# Redesigning a nanobody against a ribosomal subunit interface protein

A lone phenylalanine sits among the mostly charged helical residues that form this site, next to a short stretch of strand. The target is a ribosomal subunit interface protein from Spirochaetales, possibly a single domain of it, and the binder is a 125-residue nanobody.

Target sequence: MRTDIKAVHFDLKDPTKEYLEKKFRKISYGERFIEDLHLTLTKENTSFTAEVNVHTHWGELFHLKEEAKDLVEAIDKLFDKLDYKIAKEKSKIQDHHVEKPEKE

Starting nanobody: DVQLVESGGGLVNPGGSLRLSCAASGRTFGPGAMGWFRQAPGKEREFVVAISWLGITKDAVSLEGRFTISRDNAKNTVYLQINSLRPEDTAVYYCASEPPGGPPLEANPPDYAYWGQGTLVTVSS

A model of the two together, with the target as the first chain:
Amino acid sequence: MRTDIKAVHFDLKDPTKEYLEKKFRKISYGERFIEDLHLTLTKENTSFTAEVNVHTHWGELFHLKEEAKDLVEAIDKLFDKLDYKIAKEKSKIQDHHVEKPEKE
Amino acid sequence: DVQLVESGGGLVNPGGSLRLSCAASGRTFGPGAMGWFRQAPGKEREFVVAISWLGITKDAVSLEGRFTISRDNAKNTVYLQINSLRPEDTAVYYCASEPPGGPPLEANPPDYAYWGQGTLVTVSS
Repeated sequence: MRTDIKAVHFDLKDPTKEYLEKKFRKISYGERFIEDLHLTLTKENTSFTAEVNVHTHWGELFHLKEEAKDLVEAIDKLFDKLDYKIAKEKSKIQDHHVEKPEKE
Repeated sequence: DVQLVESGGGLVNPGGSLRLSCAASGRTFGPGAMGWFRQAPGKEREFVVAISWLGITKDAVSLEGRFTISRDNAKNTVYLQINSLRPEDTAVYYCASEPPGGPPLEANPPDYAYWGQGTLVTVSS
């Protein structure tokens, strides 16, 4: 998985980097399915936006976006959606490639 | 599979500097920590320094900060800058990678799933 992380209008500090690494570990089951992941964290006037663009190895492209007053909350919401989306896309591929099993 | 290839070893004078490189390749290179270890003849492999995926570092306190790790995720490459080299730094230096989802910044060799072949650093006496 190739990954790019961009912080816009603020600097990522070590506590936030540690938190991000923890969030990425929770979706590590999906790394073999993801070719590229581009995470952008943006400081707005009164909020933070967290957004991700993902390319899968089978050609799917998806974009997810969350906004919250706090950066950690925006990251949490985004990664909850990302986790769900990765699991859903993985399930679609496994269903399409699995032949009906033979009776025991 | 992740393949790790170290380079940059050689013979150096005491007080000199050396930069080692570790190129990672393979199917999946997950958000795992990478580390440098070394093994002198007749000794156990010892922890030198590790770097997390996003650049948080941990070093062996006994090495007095003479060893600096960095990584370039775009090139899938990790570097070890060794300064103020001493004869006791003579060893084979190994690059290692944690598996995806592993704990961060581990100092224990069994916590690393992938290892390079090693590069020899010799510091003249």

Every structure and binding outcome here is computed, not measured. Numbering runs sequentially along each chain and follows no antibody scheme. All substitutions are in the binder's complementarity-determining loops (CDRs), and each step is compared with the running best, initially the starting design.

## Step 1: p.Leu54Arg and p.Gly102Asp

In CDR2, Leu54 packs against target Ile5, Lys17, Leu20 and Glu21, and its backbone hydrogen-bonds to Glu21. The backbone of Gly102, in CDR3, bonds to target Arg25.

With p.Leu54Arg and p.Gly102Asp, the binder is expected to bind less tightly. No reliable pose emerges. A charge may suit the greasy Ile5–Leu20 patch poorly, though either substitution could be responsible.

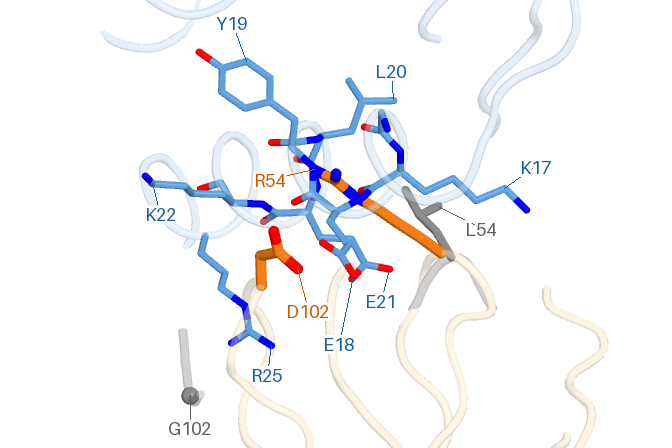
Overlay of p.Leu54Arg and p.Gly102Asp near target Lys17, Leu20, Glu21 and Arg25, with old side chains gray, new ones orange and target residues blue. Dashes in these pictures mark polar contacts in a single prediction; the discussion ignores those that don't recur across predictions.

## Step 2: p.Leu54Glu

The same leucine alone becomes an acid. This substitution is predicted to disfavor binding, and the complex is again unresolved. Burying a carboxylate beside target Ile5, Leu20 and the like-charged Glu21 is probably costly.

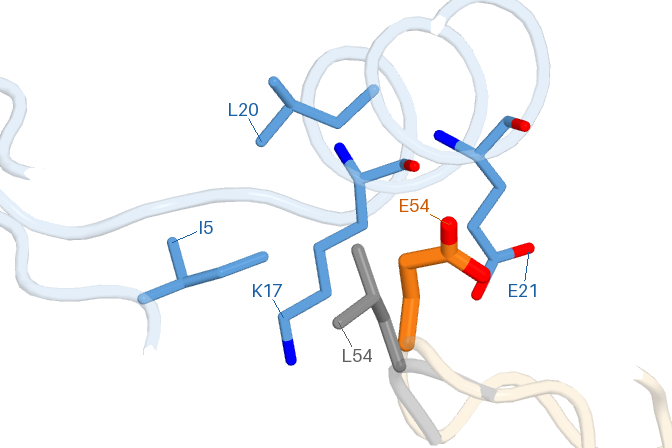
Overlay of p.Leu54Glu among target Ile5, Lys17, Leu20 and Glu21.

## Step 3: p.Leu54Ala, p.Pro103Gly and p.Pro104Val

Leu54 shrinks, and two CDR3 prolines are replaced: Pro103 grazes target Arg25, while Pro104 rests against it.

The variant shows a computed loss in affinity, with no dependable placement. Alanine may underfill the patch, and losing the prolines may loosen the loop.

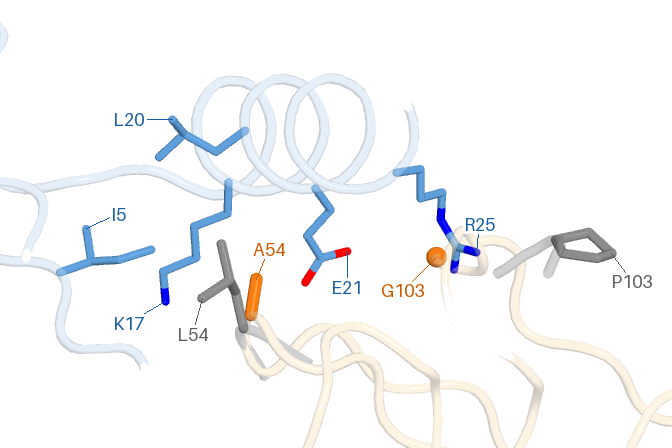
Overlay of p.Leu54Ala and p.Pro103Gly near target Ile5, Leu20 and Arg25.

## Step 4: p.Leu54Phe and p.Pro104Leu

Both residues stay nonpolar but grow, at the target's Ile5–Leu20 patch and Arg25 respectively.

If these substitutions are engineered in, the target is predicted to find a looser partner. The pose is uncertain, suggesting that shape matters as well as hydrophobicity at one position or both.

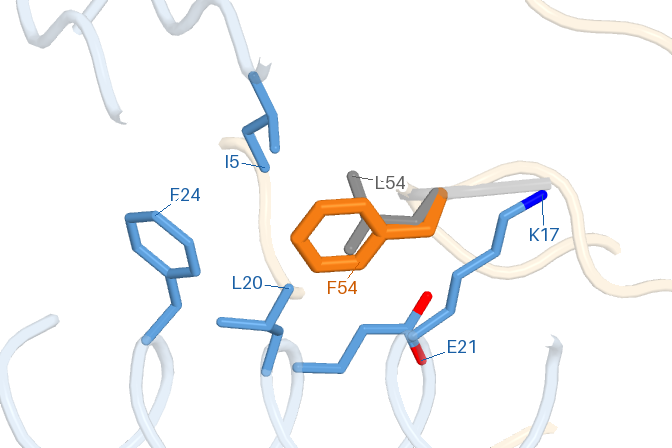
p.Leu54Phe beside target Ile5, Leu20 and Phe24.

## Step 5: p.Gly30Glu, p.Pro31Ser, p.Leu54Phe and p.Gly101Ala

Besides Leu54, three peripheral residues change. In CDR1, Gly30 has no stable contact and Pro31 brushes target Phe24, Arg25 and Glu31. In CDR3, Gly101 skims target Arg25 and Ser28.

The predicted verdict is worsened binding, without a credible pose. Phe54, shared with the previous step, is a suspect but is never tested alone.

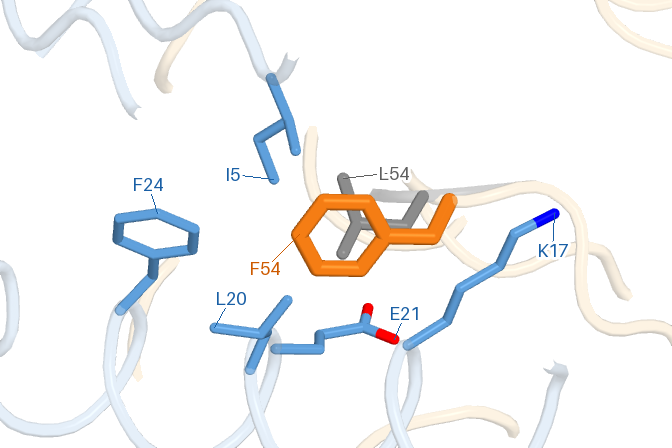
p.Leu54Phe with target Ile5, Lys17, Leu20, Glu21 and Phe24.

## Step 6: p.Trp53Glu and p.Gly101Tyr

Trp53, in CDR2, lies against target Thr3, Ile5 and Phe24, with a backbone hydrogen bond to Glu21. Gly101 makes only glancing contact.

This binder is expected to bind more weakly, and it finds no settled position. Glutamate is probably a poor substitute for a ring on this largely nonpolar surface, although the added tyrosine may also interfere.

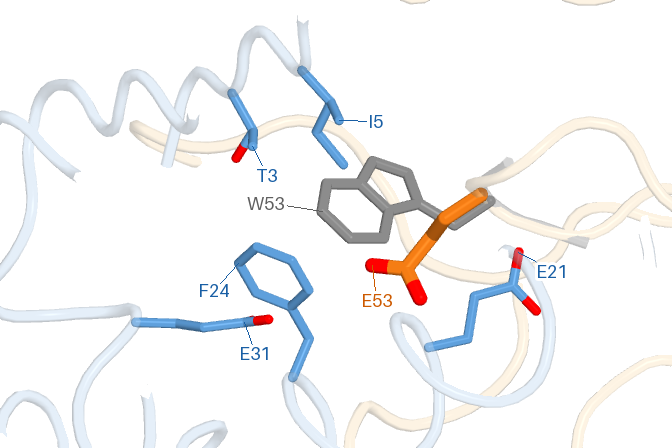
Overlay of p.Trp53Glu near target Thr3, Ile5 and Phe24.

## Step 7: p.Ser52Asp, p.Trp53Tyr and p.Pro104Tyr

Ser52, in CDR2, hydrogen-bonds to target Glu21. Trp53 covers target Phe24, and Pro104 meets target Arg25.

Together the substitutions disfavor modelled binding and leave no trustworthy pose. One plausible cause is that aspartate replaces a hydrogen-bond donor with a charge that repels Glu21.

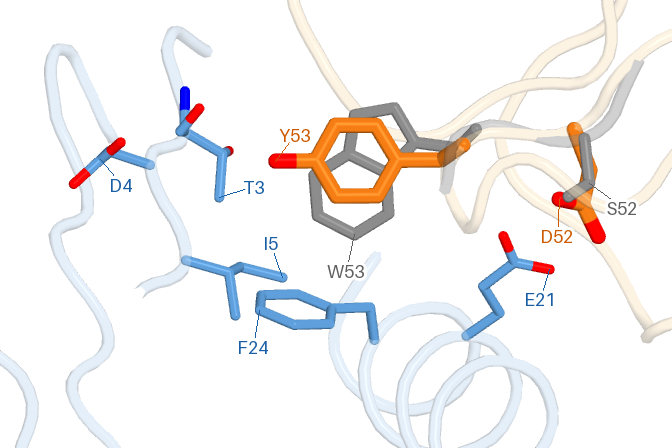
Overlay of p.Ser52Asp and p.Trp53Tyr near target Ile5, Glu21 and Phe24.

## Step 8: p.Thr28Arg and p.Pro100Arg

Thr28, in CDR1, just reaches target Met1, and Pro100, in CDR3, packs against target Glu31.

The variant shows essentially no change in predicted affinity, so the starting design remains the running best. Arg28 only grazes target Glu31, and Arg100 target Arg25. Binder Pro31 gains packing on target Phe24 while Pro104 loses its packing on Arg25, changes that may cancel.

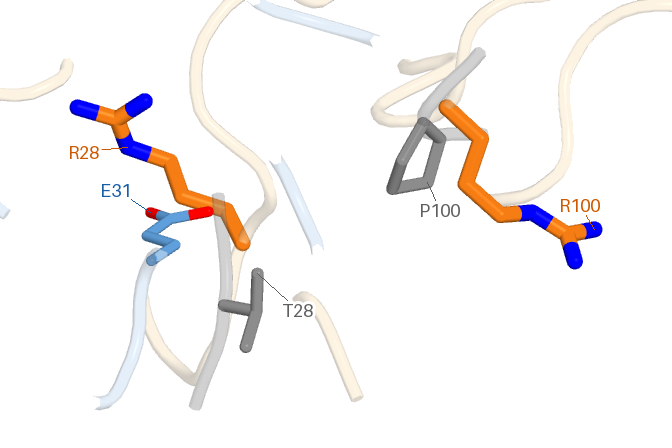
Overlay of p.Thr28Arg and p.Pro100Arg with target Glu31.

## Step 9: p.Ile56Val

Ile56, in CDR2, leans on target Lys17 and Glu18.

With valine here, the target is predicted to find a tighter partner, and this becomes the running best. Val56 keeps both contacts and adds target Asp14. It may sit more comfortably against this charged stretch of helix.

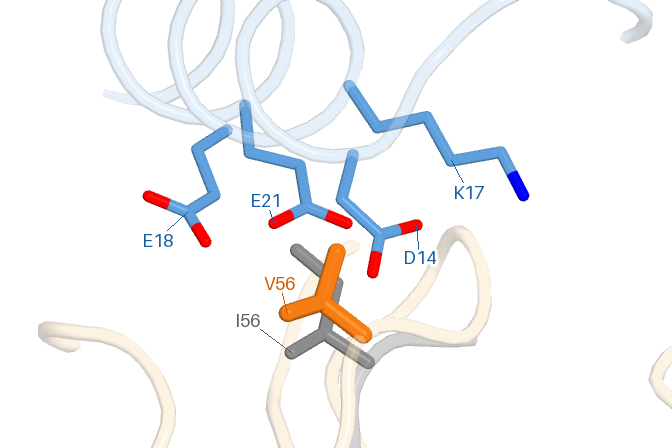
p.Ile56Val beside target Asp14, Lys17, Glu18 and Glu21.

## Step 10: p.Pro31Ile, p.Gly32Arg, p.Trp53Phe and p.Val56Arg

In CDR1, Pro31 brushes target Glu31 and Gly32 has no steady partner. Trp53 covers target Thr3, Ile5 and Phe24, while Val56 meets Asp14, Lys17 and Glu18.

The computed verdict is improved binding, and all four are carried forward. Ile31 packs against target Phe24 and Ser28, and binder Arg32 forms a salt bridge with target Glu31. Phe53 retains the tryptophan's packing and adds target Glu21. Arg56 lies along target Asp14 and Glu18 and forms a salt bridge with Glu21. Nonpolar packing flanked by complementary charges probably explains the gain, but no single substitution can be credited.

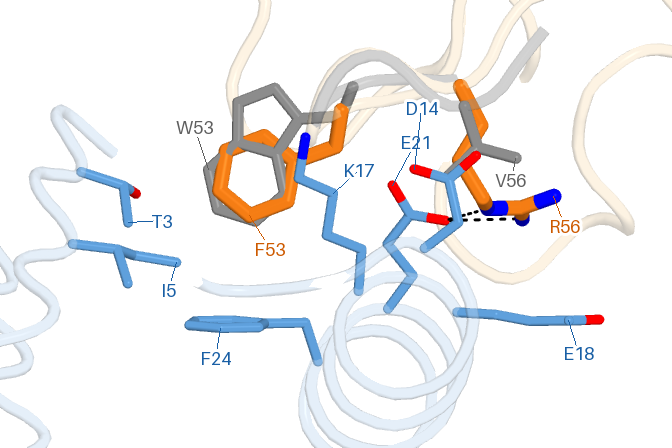
p.Trp53Phe and p.Val56Arg with target Ile5, Asp14, Glu18, Glu21 and Phe24.

## Step 11: p.Phe29Ile

Phe29, in CDR1, makes only marginal contact with target Glu31.

With p.Phe29Ile, the binder is expected to bind more tightly, and the substitution is kept. Ile29 has no persistent target contact, so the contacts do not explain the gain.

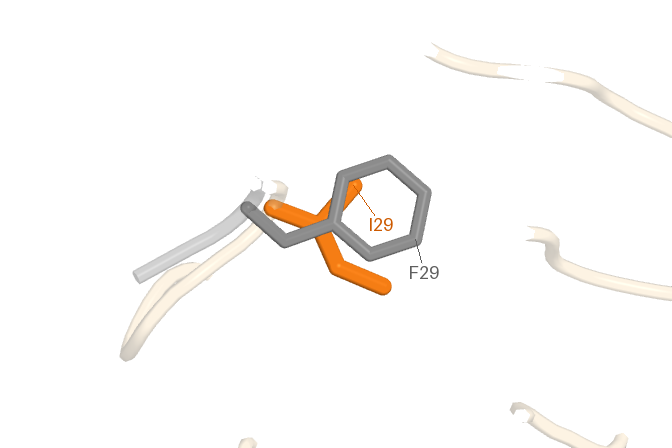
p.Phe29Ile, with no target residue close enough to draw.

## Step 12: p.Phe53Asn, p.Leu54Ile, p.Arg56Tyr and p.Gly101Ser

Phe53 and Leu54 cover the target's Ile5, Leu20 and Phe24, Arg56 pairs with target Glu21, and Gly101 skims target Arg25 and Ser28.

These substitutions are predicted to disfavor binding strongly, and no reliable pose remains. Losing a ring and a salt bridge together probably removes too much support.

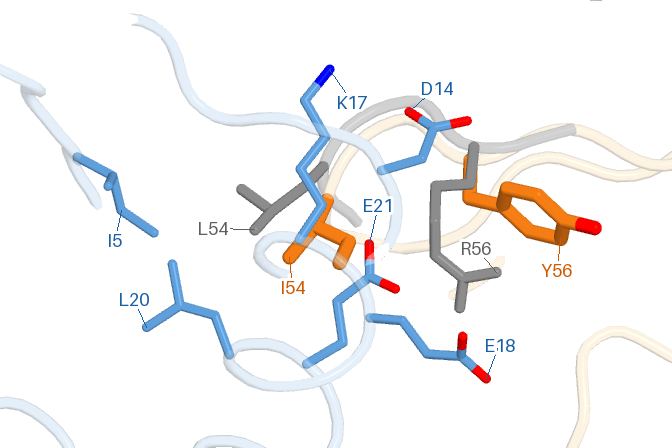
Overlay of p.Leu54Ile and p.Arg56Tyr near target Ile5, Glu18, Leu20 and Glu21.

## Step 13: p.Glu98Gln and p.Pro104Gly

Glu98, in CDR3, began with a salt bridge to target Arg25 but has no steady contact in the running best. Pro104 now only grazes target Glu21.

The variant shows a predicted gain in affinity and becomes the running best. Gln98 makes no lasting contact, and Gly104 merely brushes target Arg25. The contacts offer no explanation, though shedding a negative charge may help against an acid-rich site.

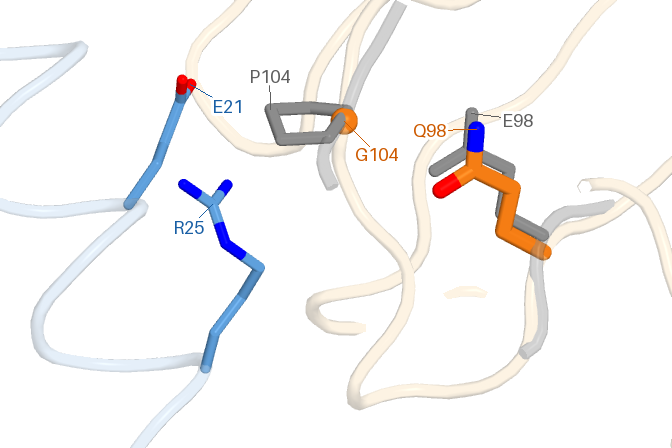
p.Glu98Gln and p.Pro104Gly with target Glu21 and Arg25.

## Step 14: p.Phe53Pro

Phe53 packs against target Thr3, Ile5, Glu21 and Phe24.

With proline here, the target is expected to find a much looser partner. Pro53 keeps only Glu21, and new packing of binder Ile31 on target Glu31 does not compensate. This isolated change suggests that the aromatic ring matters, although proline may also distort the backbone.

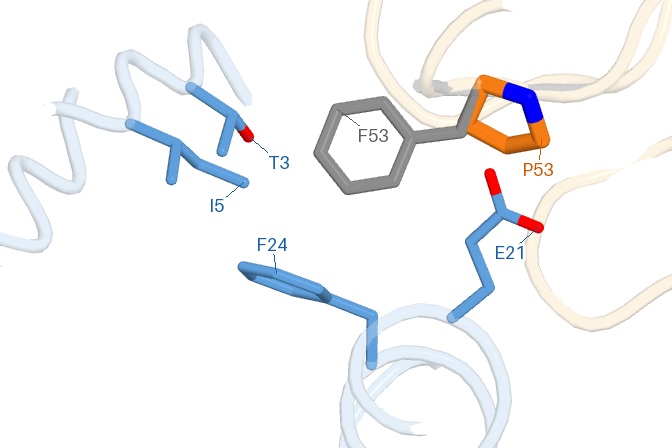
p.Phe53Pro beside target Thr3, Ile5, Glu21 and Phe24.

## Step 15: p.Phe53Tyr, p.Leu54His and p.Arg56Asp

Phe53 and Leu54 supply the central packing, and Arg56 reaches the target's Asp14, Glu18 and Glu21.

The predicted verdict is greatly worsened binding, with no convincing pose. Aspartate would face the target's acids while the nonpolar pair turns more polar, and either effect could be responsible.

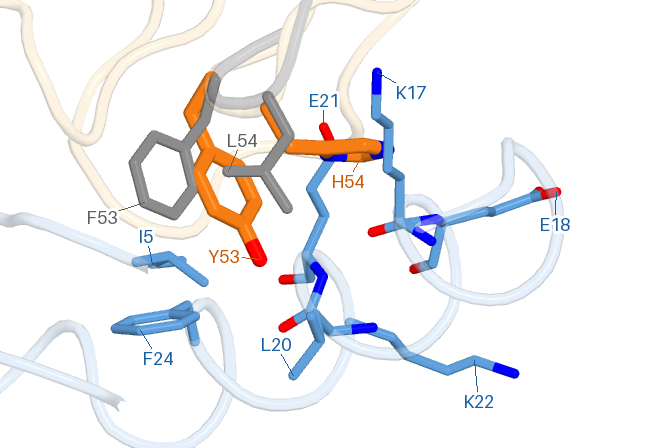
Overlay of p.Phe53Tyr and p.Leu54His near target Ile5, Leu20, Glu21 and Phe24.

## Step 16: p.Ile29Leu, p.Ala33Thr and p.Ser52Thr

Ile29 and Ala33, in CDR1, have no steady target contact, whereas Ser52 hydrogen-bonds to target Glu21.

With these substitutions, the binder is expected to bind more tightly, and all three are kept. Leu29 and Thr33 still lack stable contacts. Thr52 preserves the hydrogen bond and also packs on Glu21, while binder Leu54 loses its backbone bond to that residue. Threonine's extra methyl group may help, but it is not tested alone.

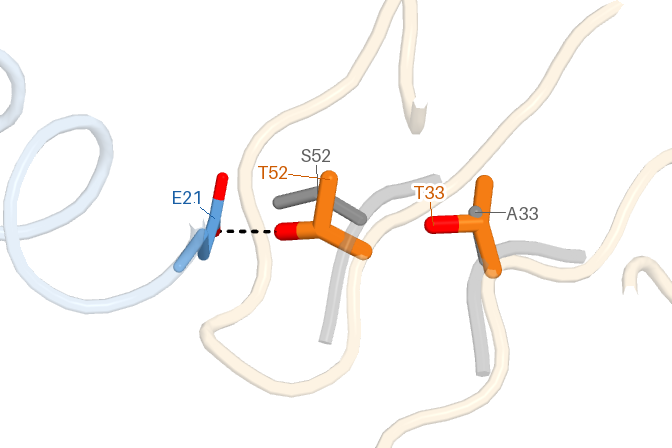
p.Ala33Thr and p.Ser52Thr with target Glu21.

## The resulting design

Step 16 gives the best design overall, with a confidently modelled interface and far better predicted binding than the start. It carries Leu29, Ile31, Arg32, Thr33, Thr52, Phe53, Arg56, Gln98 and Gly104.

Final sequence: DVQLVESGGGLVNPGGSLRLSCAASGRTLGIRTMGWFRQAPGKEREFVVAITFLGRTKDAVSLEGRFTISRDNAKNTVYLQINSLRPEDTAVYYCASQPPGGPGLEANPPDYAYWGQGTLVTVSS

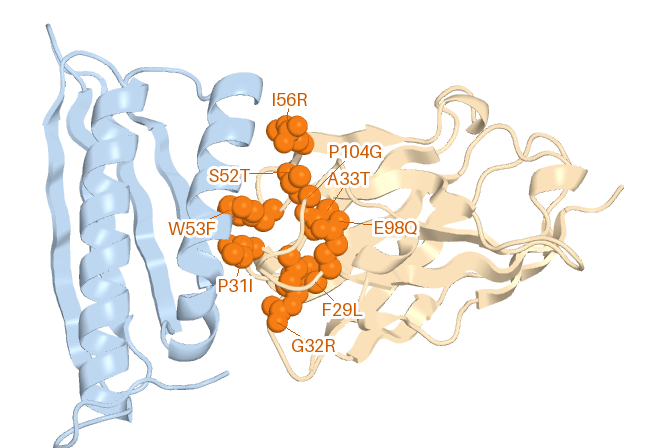
The final complex, with the target pale blue, the binder pale orange and side chains that differ from the start as orange spheres.

## What this target wants from a binder

The predictions favor a nonpolar center built on CDR2. Binder Leu54 covers target Ile5 and Leu20, and every variant replacing it fares worse, though only glutamate is tested alone. Position 53 favors phenylalanine or tryptophan against target Phe24, which binder Ile31 also contacts.

Around this center, the predictions favor partners for the target's acids. A small hydroxyl side chain at binder position 52 and arginine at 56 engage Glu21, while binder Arg27 and Arg32 pair with Glu31. Placement appears to matter, since arginines at 28 and 100 together bring no predicted gain.

The changes to avoid are acids at binder positions 52, 53, 54 and 56, proline at 53, and polar replacements for the central pair, although most of these are tested only in combination.